# Reading a minibinder's interface with a DUF4178 protein

The target is a DUF4178 domain-containing protein from Flavobacterium, possibly a single domain of it. Its binding site combines strands, helices and loops, with both hydrophobic and charged side chains.

Target sequence: MKDFIINLICGFLGGFFVYYIQTRNEKNKRKNHIEEKLKDSRKIIPKDFIHSITIGMSMVKLEEFIGLPLFAYTIDENELFGNDLIVNINEYRFENCLIKILHQNNQLSAILISSYLDSKIELIKYDSEIENPTIGNFCVDYTFESDNNEIIHEITSRDSWFGIIEYHGRMGNYNHFCYYGVKFFGIDEAENLNIEKLKGSVIDGFGISSNPELFKYYSSTF

Starting minibinder, 88 residues: MRLTRREFLRKYADKIKEAGRKALKEVFGIDKPLDVDLDDDRKILRVETEDGEEVVLRNVRYFAKERGDKLVVEIRLAGEVLVYAFEI

Predicted starting complex, target first:
């Protein structure tokens, strides 16, 4: 009896292992083929890419422009957290950056851009003294000192990051903006985070959103 | 209170392990592994099967963070992105 049951379990797990290996090999081949193809098409995101993006734009138009995502999935925050929020997330890996596209009802709700390396992608900072600041070549300075700015931060299983949220717009087109940096925080430092302590920190991530609650989906890495 | 990364991983090790169990069940139907160990630095998931054999799954990532009164754990396994939440 015991040996028969053990043999069934081993046979089942052996069959699962072979199936997993075959499925994984096929997925790896597909993934490698897609990555090789996208690597060639992902050479560099244009410097002015962000200026082609409008919150609320059709995802059909956006996908014609940016291509197919590496990953696509849905977060149902009602199921997970009891919040009234469902968001679809498309993730892209480009040569010079990583992008999360957050969308709802087939429309762009937020775009979050991260780079470990110099991306040369322009960000938007209307009151910047630097002409055409770019992700990775722009630092927290005195222009972030505003009563209305909010600082968010997270300590995660991989790293810690901060985000400075500003609300900007022109001619009735207002959006929330988030300027992200990677920093390791101690407990006391995190509790007393302010712009003065962040001055000089590199902005290596950037987000635009219709809803500032979406900025928490940022990841400095995938 | 905010934690250092090392303190974070120590505090949430059991919940991260539980997320791995849920992901294995959801993706592969594995119900009762003796142990599940996620190592994001090596990008692997180690499974000790019911009969004591060790299986190593490669290219498995996890990402965890606090969010309100919950821990959110994302697991990337077999081309899927799986998201779990735990009370803290």
């Amino acid at each position: 009896m015991k040996d028969f049951i053990i043999n069934l379990i081993c046979g089942f797990l052996g069959g699962f292992f072979v199936y997993y290996i075959q499925t994984r090999n096929e997925k790896n081949k597909r993934k490698n083929h897609i990555e090789e193809k996208l690597k060639d098409s992902r050479k560099i995101i244009p410097k002015d890419f962000i200026h082609s993006i409008t919150i609320g734009m059709s995802m059909v138009k956006l996908e014609e422009f940016i291509g197919l995502p590496l990953f696509a999935y849905t977060i149902d925050e009602n199921e997970l957290f009891g919040n009234d929020l469902i968001v679809n997330i498309n993730e892209y890996r480009f040569e010079n950056c990583l992008i999360k596209i957050l969308h709802q009802n087939n429309q762009l709700s937020a775009i979050l851009i991260s780079s470990y390396l110099d991306s040369k992608i322009e960000l938007i900072k209307y009151d910047s003294e630097i002409e055409n600041p770019t992700i990775g070549n722009f630092c927290v300075d005195y222009t972030f000192e505003s009563d209305n700015n909010e600082i968010i931060h997270e300590i995660t299983s991989r790293d810690s990051w901060f985000g400075i949220i500003e609300y900007h717009g022109r001619m009735g087109n207002y959006n929330h903006f988030c300027y992200y940096g990677v920093k390791f925080f101690g407990i006391d430092e995190a509790e007393n985070l302010n712009i003065e302590k962040l001055k000089g920190s590199v902005i290596d991530g950037f987000g635009i959103s219709s809803n500032p609650e979406l900025f928490k989906y940022y990841s400095s890495t995938f | 209170m905010r934690l250092t990364r090392r303190e974070f991983l120590r505090k949430y090790a059991d919940k991260i392990k539980e997320a791995g169990r849920k992901a294995l069940k959801e993706v592969f139907g594995i119900d009762k592994p003796l142990d599940v160990d996620l190592d994001d630095d090596r990008k692997i998931l180690r499974v000790e099967t019911e009969d004591g054999e060790e299986v190593v799954l490669r290219n498995v990532r996890y990402f965890a963070k606090e969010r309100g009164d919950k821990l959110v754990v994302e697991i990337r396994l077999a081309g899927e992105v799986l998201v779990y939440a735990f009370e803290i």

The binder's first helix and fourth strand meet the target stretch from Glu154 to Arg158, while its fifth and sixth strands cover a patch that includes target Leu80 and Phe81. All structures and binding outcomes here are computed rather than measured. Each variant makes its swaps in the parent, the best binder so far.

## Charged residues around the site

The first variant is Asp40→Val/Arg67→His. Binder Asp40, in a loop, forms a salt bridge with target Arg158. Binder Arg67, on strand 4, forms another with target Glu77 and rests against Phe81 and Lys216. Predicted binding deteriorates sharply versus the parent. His67 keeps the packing, but both bridges vanish and the binder shifts. The lost charge pairs probably matter, though their shares cannot be separated.

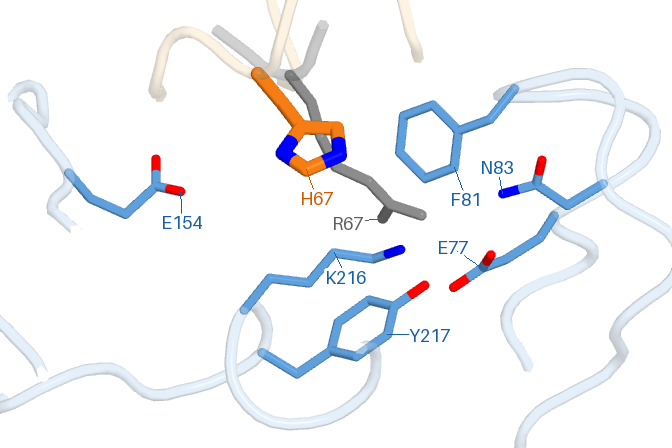
Arg67→His near target Glu77, Phe81 and Lys216, with the old side chain gray, the new one orange and target residues blue. These views use one predicted model apiece and draw its polar contacts as dashes; the text counts only contacts that most of the models share.

Glu80→Arg reverses a charge on strand 6, at a position with no lasting target contact. In this variant, the binder's modelled hold on the target is essentially unchanged. Arginine finds no partner either, which may explain the tolerance. A tie leaves the parent in place.

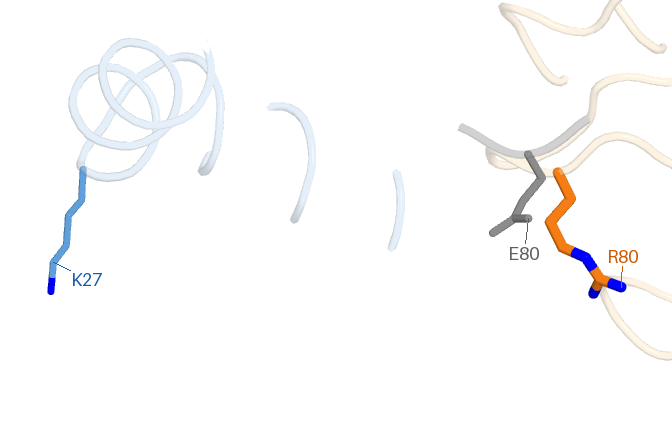
Glu80→Arg, shown with target Lys27.

Met1→Asn/Lys65→Glu alters the binder's first residue, which grazes target Ile187, and a strand 4 lysine. That lysine pairs with target Glu154, lies against Thr156 and hydrogen-bonds to the backbone of Lys216. This binder is expected to bind far less avidly than the parent. It cannot be placed reliably, so its contacts are unknown. Repulsion between the new glutamate and target Glu154 is one plausible cause.

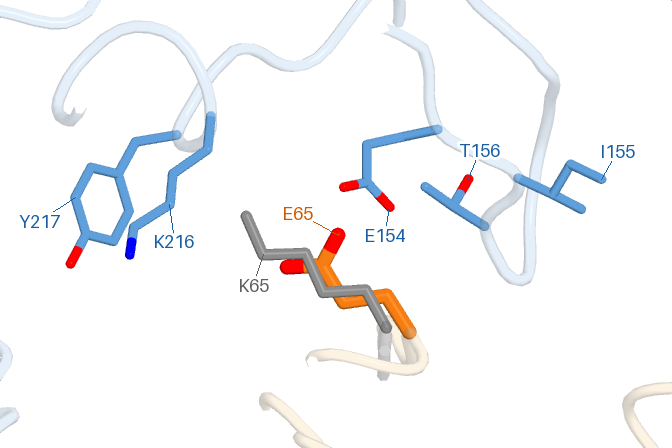
Lys65→Glu beside target Glu154, Thr156 and Lys216.

## Strand 4 and the target loop

Phe63→Tyr adds a hydroxyl to a strand 4 ring that sits against target Thr156 and Arg158. The variant is predicted to bind more avidly than the parent. In a shifted pose, Tyr63 keeps those contacts, reaches target Ser219 and hydrogen-bonds to Trp161, while binder Arg76 meets target Phe222. A ring with a polar tip seems to suit these partly polar surroundings. This variant becomes the parent.

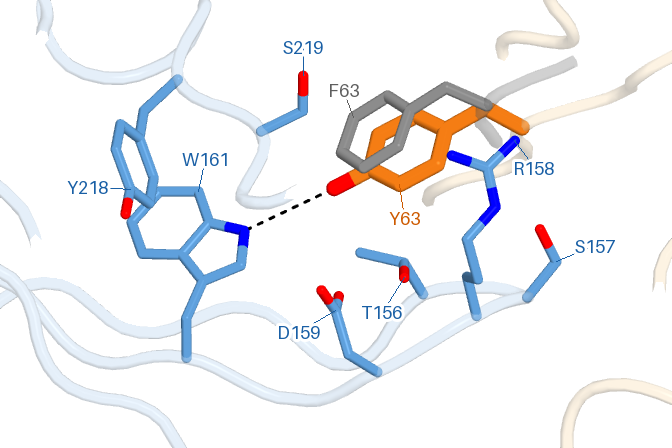
Phe63→Tyr among target Thr156, Arg158, Trp161 and Ser219.

Lys65→Gly/Ala85→Thr removes the side chain touching target Thr156 and the Lys216 backbone, and enlarges a strand 6 residue that skims target Leu80. By prediction, the variant binds much less strongly. Thr85 settles against target Leu80 and Phe81, but Gly65 hardly reaches Thr156, and binder Tyr63 loses target Trp161 and Ser219. Glycine may loosen the strand as well as give up the lysine's contacts, although threonine could contribute.

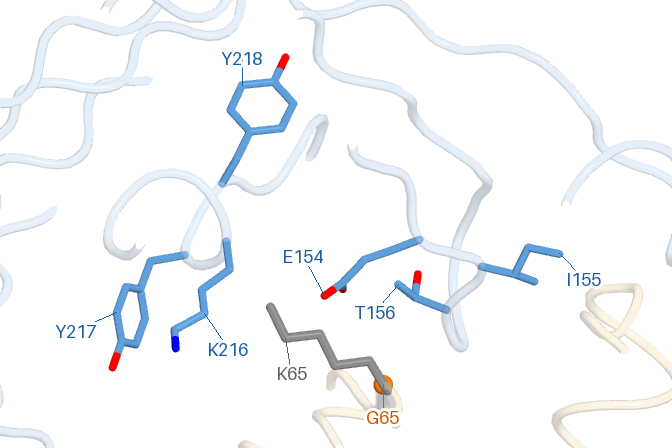
Lys65→Gly with target Glu154, Thr156 and Lys216.

Arg61→Ile/Ala64→Arg changes strand 4 twice. Binder Arg61 lies near the similarly charged target Arg158, and binder Ala64 hydrogen-bonds through its backbone to target Ser157. Computed binding deteriorates greatly versus the parent, and no dependable pose emerges. Any relief of repulsion is apparently outweighed, perhaps because arginine is too bulky where the two backbones meet.

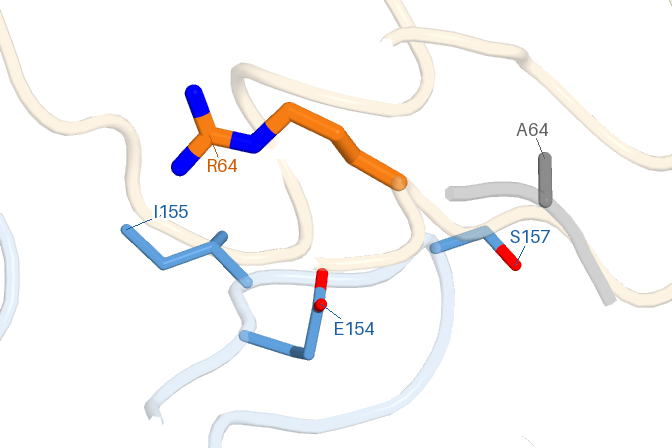
Ala64→Arg near target Glu154, Ile155 and Ser157, with the variant laid onto the parent's pose.

## The binder's N-terminal loop and flanks

Leu3→Ala/Glu53→Arg changes a loop residue that brushes target Ile155 and a strand 3 residue without a regular partner. The binder is expected to bind about as avidly as the parent. Neither new side chain engages the target consistently, though binder Met1 reaches target Phe184 as the pose moves. The old side chains evidently contribute little.

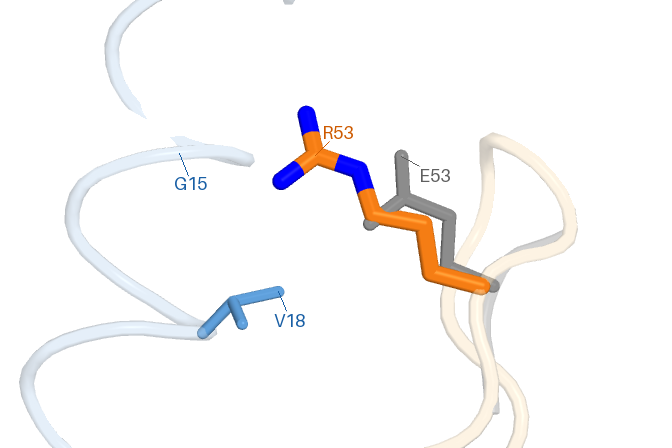
Glu53→Arg with target Gly15 and Val18, the parent binder laid onto the new pose.

In Phe28→His/Glu66→Ser, the helix 1 phenylalanine has no stable target contact, and the strand 4 glutamate only grazes target Glu154. The variant is predicted to bind about as well as the parent. Ser66 lightly touches target Glu154 and Ile155. Binder Tyr63 loses its bond to target Trp161, while binder Lys65 and Arg76 gain packing against target Glu154 and Phe71, respectively. These changes may offset one another.

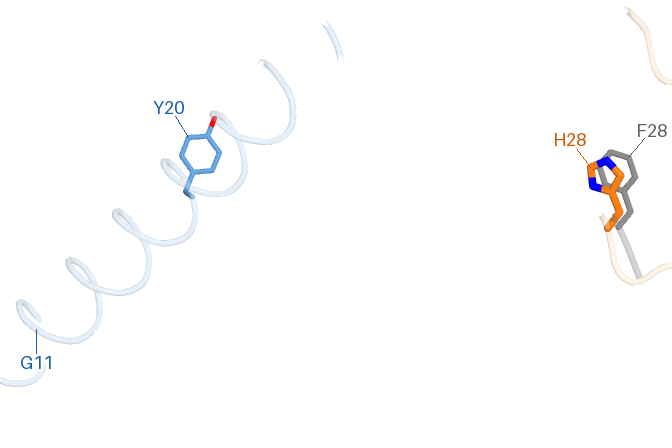
Phe28→His, shown with target Gly11 and Tyr20.

## Around target Ser157

Arg58→Thr/Ala64→Thr replaces a strand 3 residue with no settled contact and the alanine bonded to target Ser157. In the model, the variant binds less strongly. Thr64 preserves the backbone bonds, but the pose moves and binder Tyr63 loses its bond to target Trp161. A branched side chain may fit poorly at position 64, though the other swap cannot be excluded.

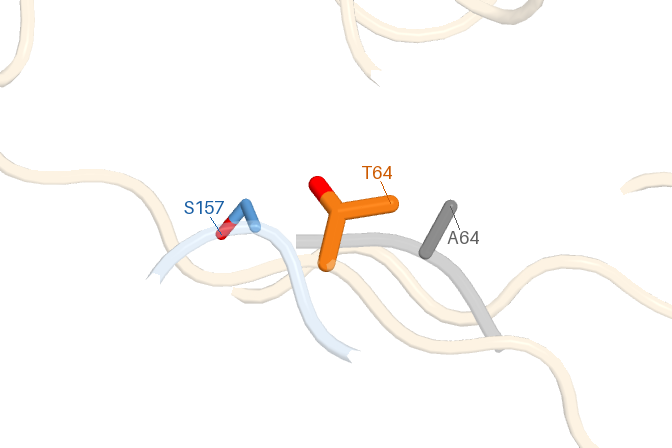
Ala64→Thr beside target Ser157.

Phe8→Gln replaces a helix 1 ring lying across target Ile155, Thr156 and Ser157. Predicted binding deteriorates steeply versus the parent. Glutamine merely brushes target Ile187. Binder Tyr62 also loses its packing against target Ser157, and binder Tyr63 parts from target Trp161 and Ser219. The broad hydrophobic ring probably helps seat this target stretch against strand 4, a job that a flexible polar side chain does poorly.

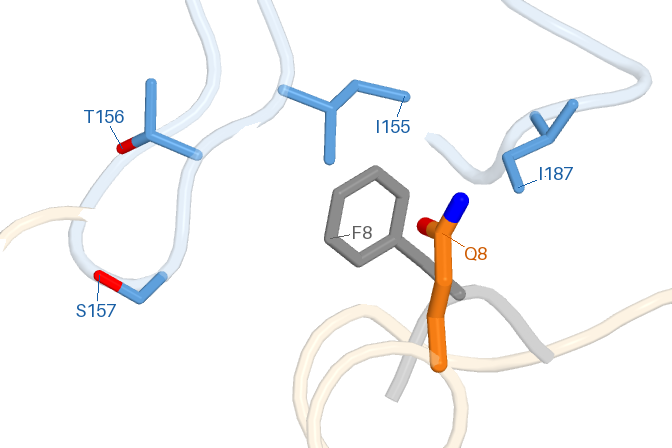
Phe8→Gln with target Ile155, Thr156, Ser157 and Ile187.

## The target's Phe81 patch and the rim

Phe28→Tyr/Val72→Ala changes the helix 1 ring that lacks a steady partner and a strand 5 valine resting on target Phe81. In this variant, the binder's predicted hold is stronger. Tyr28 stays unengaged and Ala72 still touches target Phe81, while binder Val83 and Ala85 gain packing against target Leu80 and Phe81, respectively. The smaller residue may let the sheet settle closer, even though binder Glu74 now approaches target Glu91. Neither swap can be credited alone, and both join Tyr63 in the new parent.

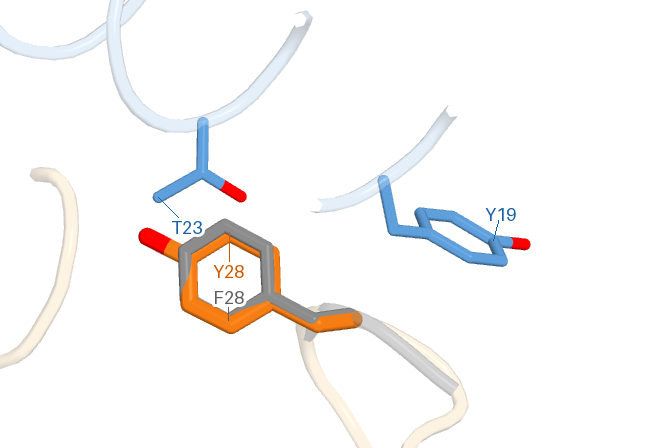
Phe28→Tyr with target Tyr19 and Thr23, the previous parent laid onto the new pose.

Arg2→Phe/Tyr28→Phe replaces a loop arginine lying against target Ile155 and Ile187, and reverts the unengaged tyrosine. This binder is expected to bind less avidly than the parent. Phe2 keeps those contacts and adds target Ala190, and binder Phe28 meets target Tyr20. The contacts do not explain the decline: extra packing is no guarantee of a better design.

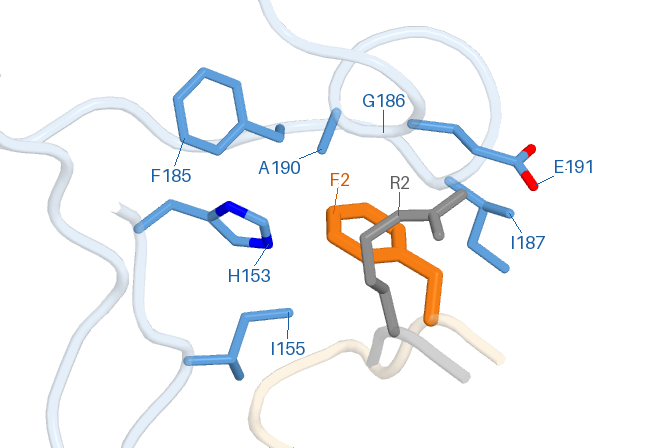
Arg2→Phe among target Ile155, Ile187 and Ala190.

Leu57→Val shortens a strand 3 residue that makes no persistent target contact. The variant is predicted to bind about as well as the parent. Valine also stays clear, which fits the result, while binder Arg2 picks up target Glu189. The parent keeps its leucine.

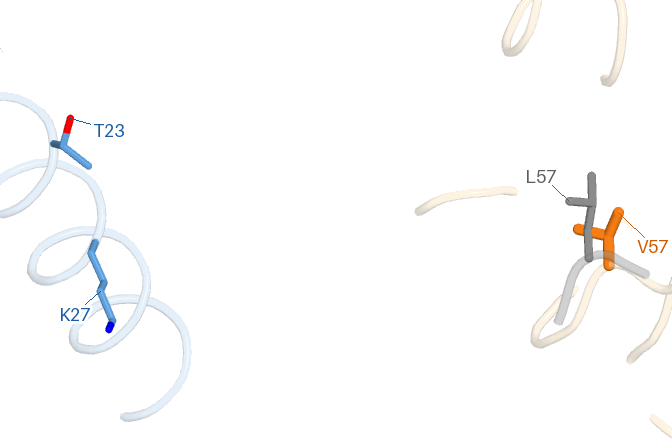
Leu57→Val, shown with target Thr23 and Lys27.

## Rings and backbone along strand 4

Tyr63→Phe removes the hydroxyl from the ring that contacts target Thr156, Arg158, Trp161 and Ser219. By prediction, the variant binds less strongly. Phenylalanine retains target Thr156 and Arg158 but loses Ser219 and the hydrogen bond to Trp161. Tyrosine is thus favored in both backgrounds tested. Since Phe28→His/Glu66→Ser loses that bond without a net cost, the packing against target Ser219 may be part of the benefit.

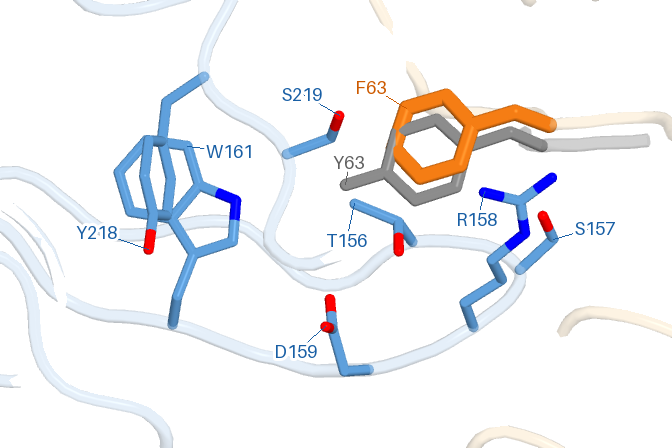
Tyr63→Phe among target Thr156, Arg158, Trp161 and Ser219.

Leu57→Val/Glu66→Pro combines the strand 3 swap with a change to the glutamate that skims target Glu154 and Ile155. Modelled binding deteriorates versus the parent. Pro66 keeps those light contacts, Val57 grazes target Ile21 and Asn25, and binder Tyr28 meets target Tyr20 and Ile21. Because Val57 alone is neutral, suspicion falls on proline, whose constrained backbone and missing amide hydrogen may distort strand 4.

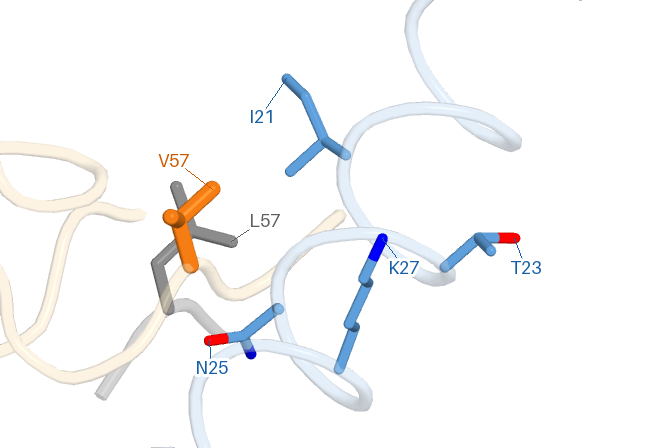
Leu57→Val with target Ile21, Thr23, Asn25 and Lys27.

Leu57→Val/Tyr62→Phe pairs the same strand 3 swap with a change to a tyrosine that leans on target Ser157 and bonds through its backbone to target Arg158. In this variant, the binder's computed hold is weaker. The pose shifts, yet Phe62 keeps both interactions and Val57 has no steady partner. The missing hydroxyl is the likelier cause, but the contacts do not show why.

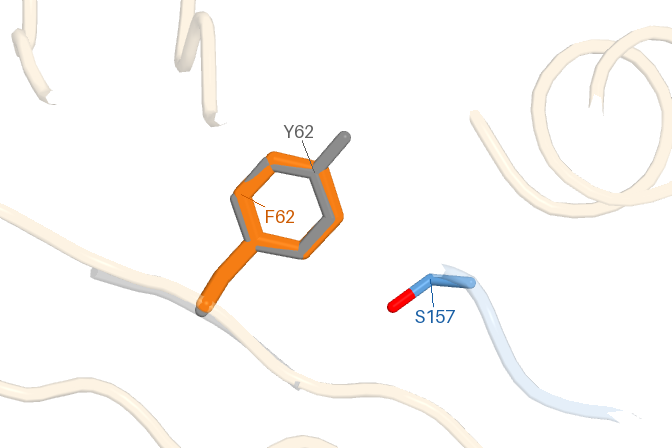
Tyr62→Phe beside target Ser157.

Arg58→Lys/Ala64→Arg makes a conservative swap at an unengaged strand 3 position and enlarges the alanine bonded to target Ser157. The binder is expected to bind far less avidly than the parent. It has no trustworthy placement, just as with Arg61→Ile/Ala64→Arg. The shared arginine strengthens the inference that position 64 has little room.

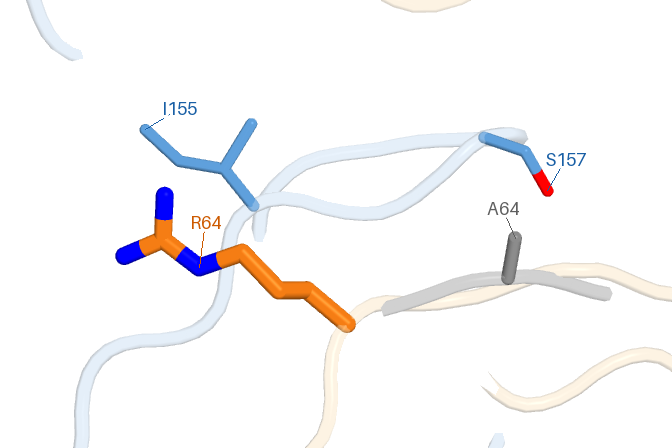
Ala64→Arg near target Ile155 and Ser157, with the variant laid onto the parent's pose.

Leu9→His/Ala64→Thr changes two neighbors of target Ser157: a helix 1 leucine that presses against it and the alanine bonded to it. The variant is predicted to bind much less avidly than the parent. Thr64 keeps the backbone bonds and even adds a side-chain bond to that serine, but His9 loses contact and binder Tyr62 no longer packs there. The new bond apparently cannot make up for disrupted packing, to which either swap may contribute.

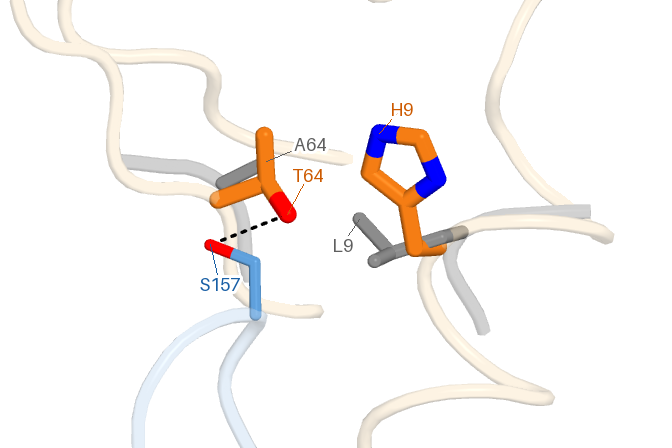
Leu9→His and Ala64→Thr around target Ser157.

## The whole interface

The best design overall carries Phe28→Tyr/Phe63→Tyr/Val72→Ala. Its interface is modelled with confidence, and its predicted binding is far better than that of the starting design.

Final sequence: MRLTRREFLRKYADKIKEAGRKALKEVYGIDKPLDVDLDDDRKILRVETEDGEEVVLRNVRYYAKERGDKLAVEIRLAGEVLVYAFEI

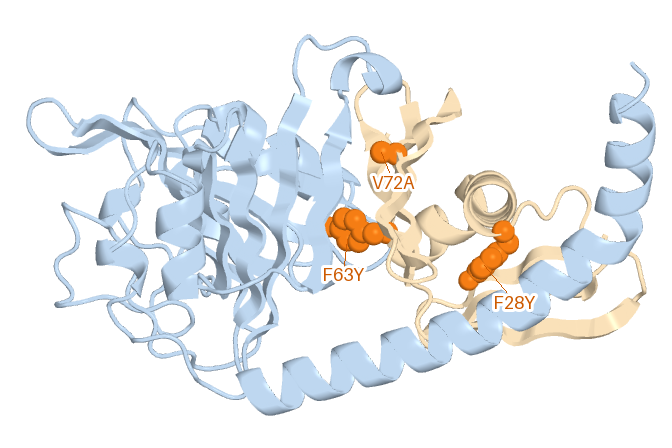
The final complex, with the target pale blue, the binder pale orange and the side chains from Phe28→Tyr/Phe63→Tyr/Val72→Ala as orange spheres.

The predictions favor a binder that fits closely around target Ile155 to Arg158. On binder helix 1, that means an aromatic ring at position 8 and probably a hydrophobic leucine at 9. On strand 4, it means tyrosine at 63 and, judging from paired swaps, tyrosine at 62, a small alanine at 64 and lysine at 65. Binder Asp40 and Arg67 appear worth keeping for their salt bridges to target Arg158 and Glu77. Over target Leu80 and Phe81, the favored design uses compact nonpolar side chains: Ala72, Val83 and Ala85.

The predictions argue against glutamine at binder position 8 and, less directly, against bulk or branching at 64, glutamate or glycine at 65, and proline at 66. Added contacts at the rim bring no reliable predicted gain, so the packing and backbone pairing around target Ser157 come first.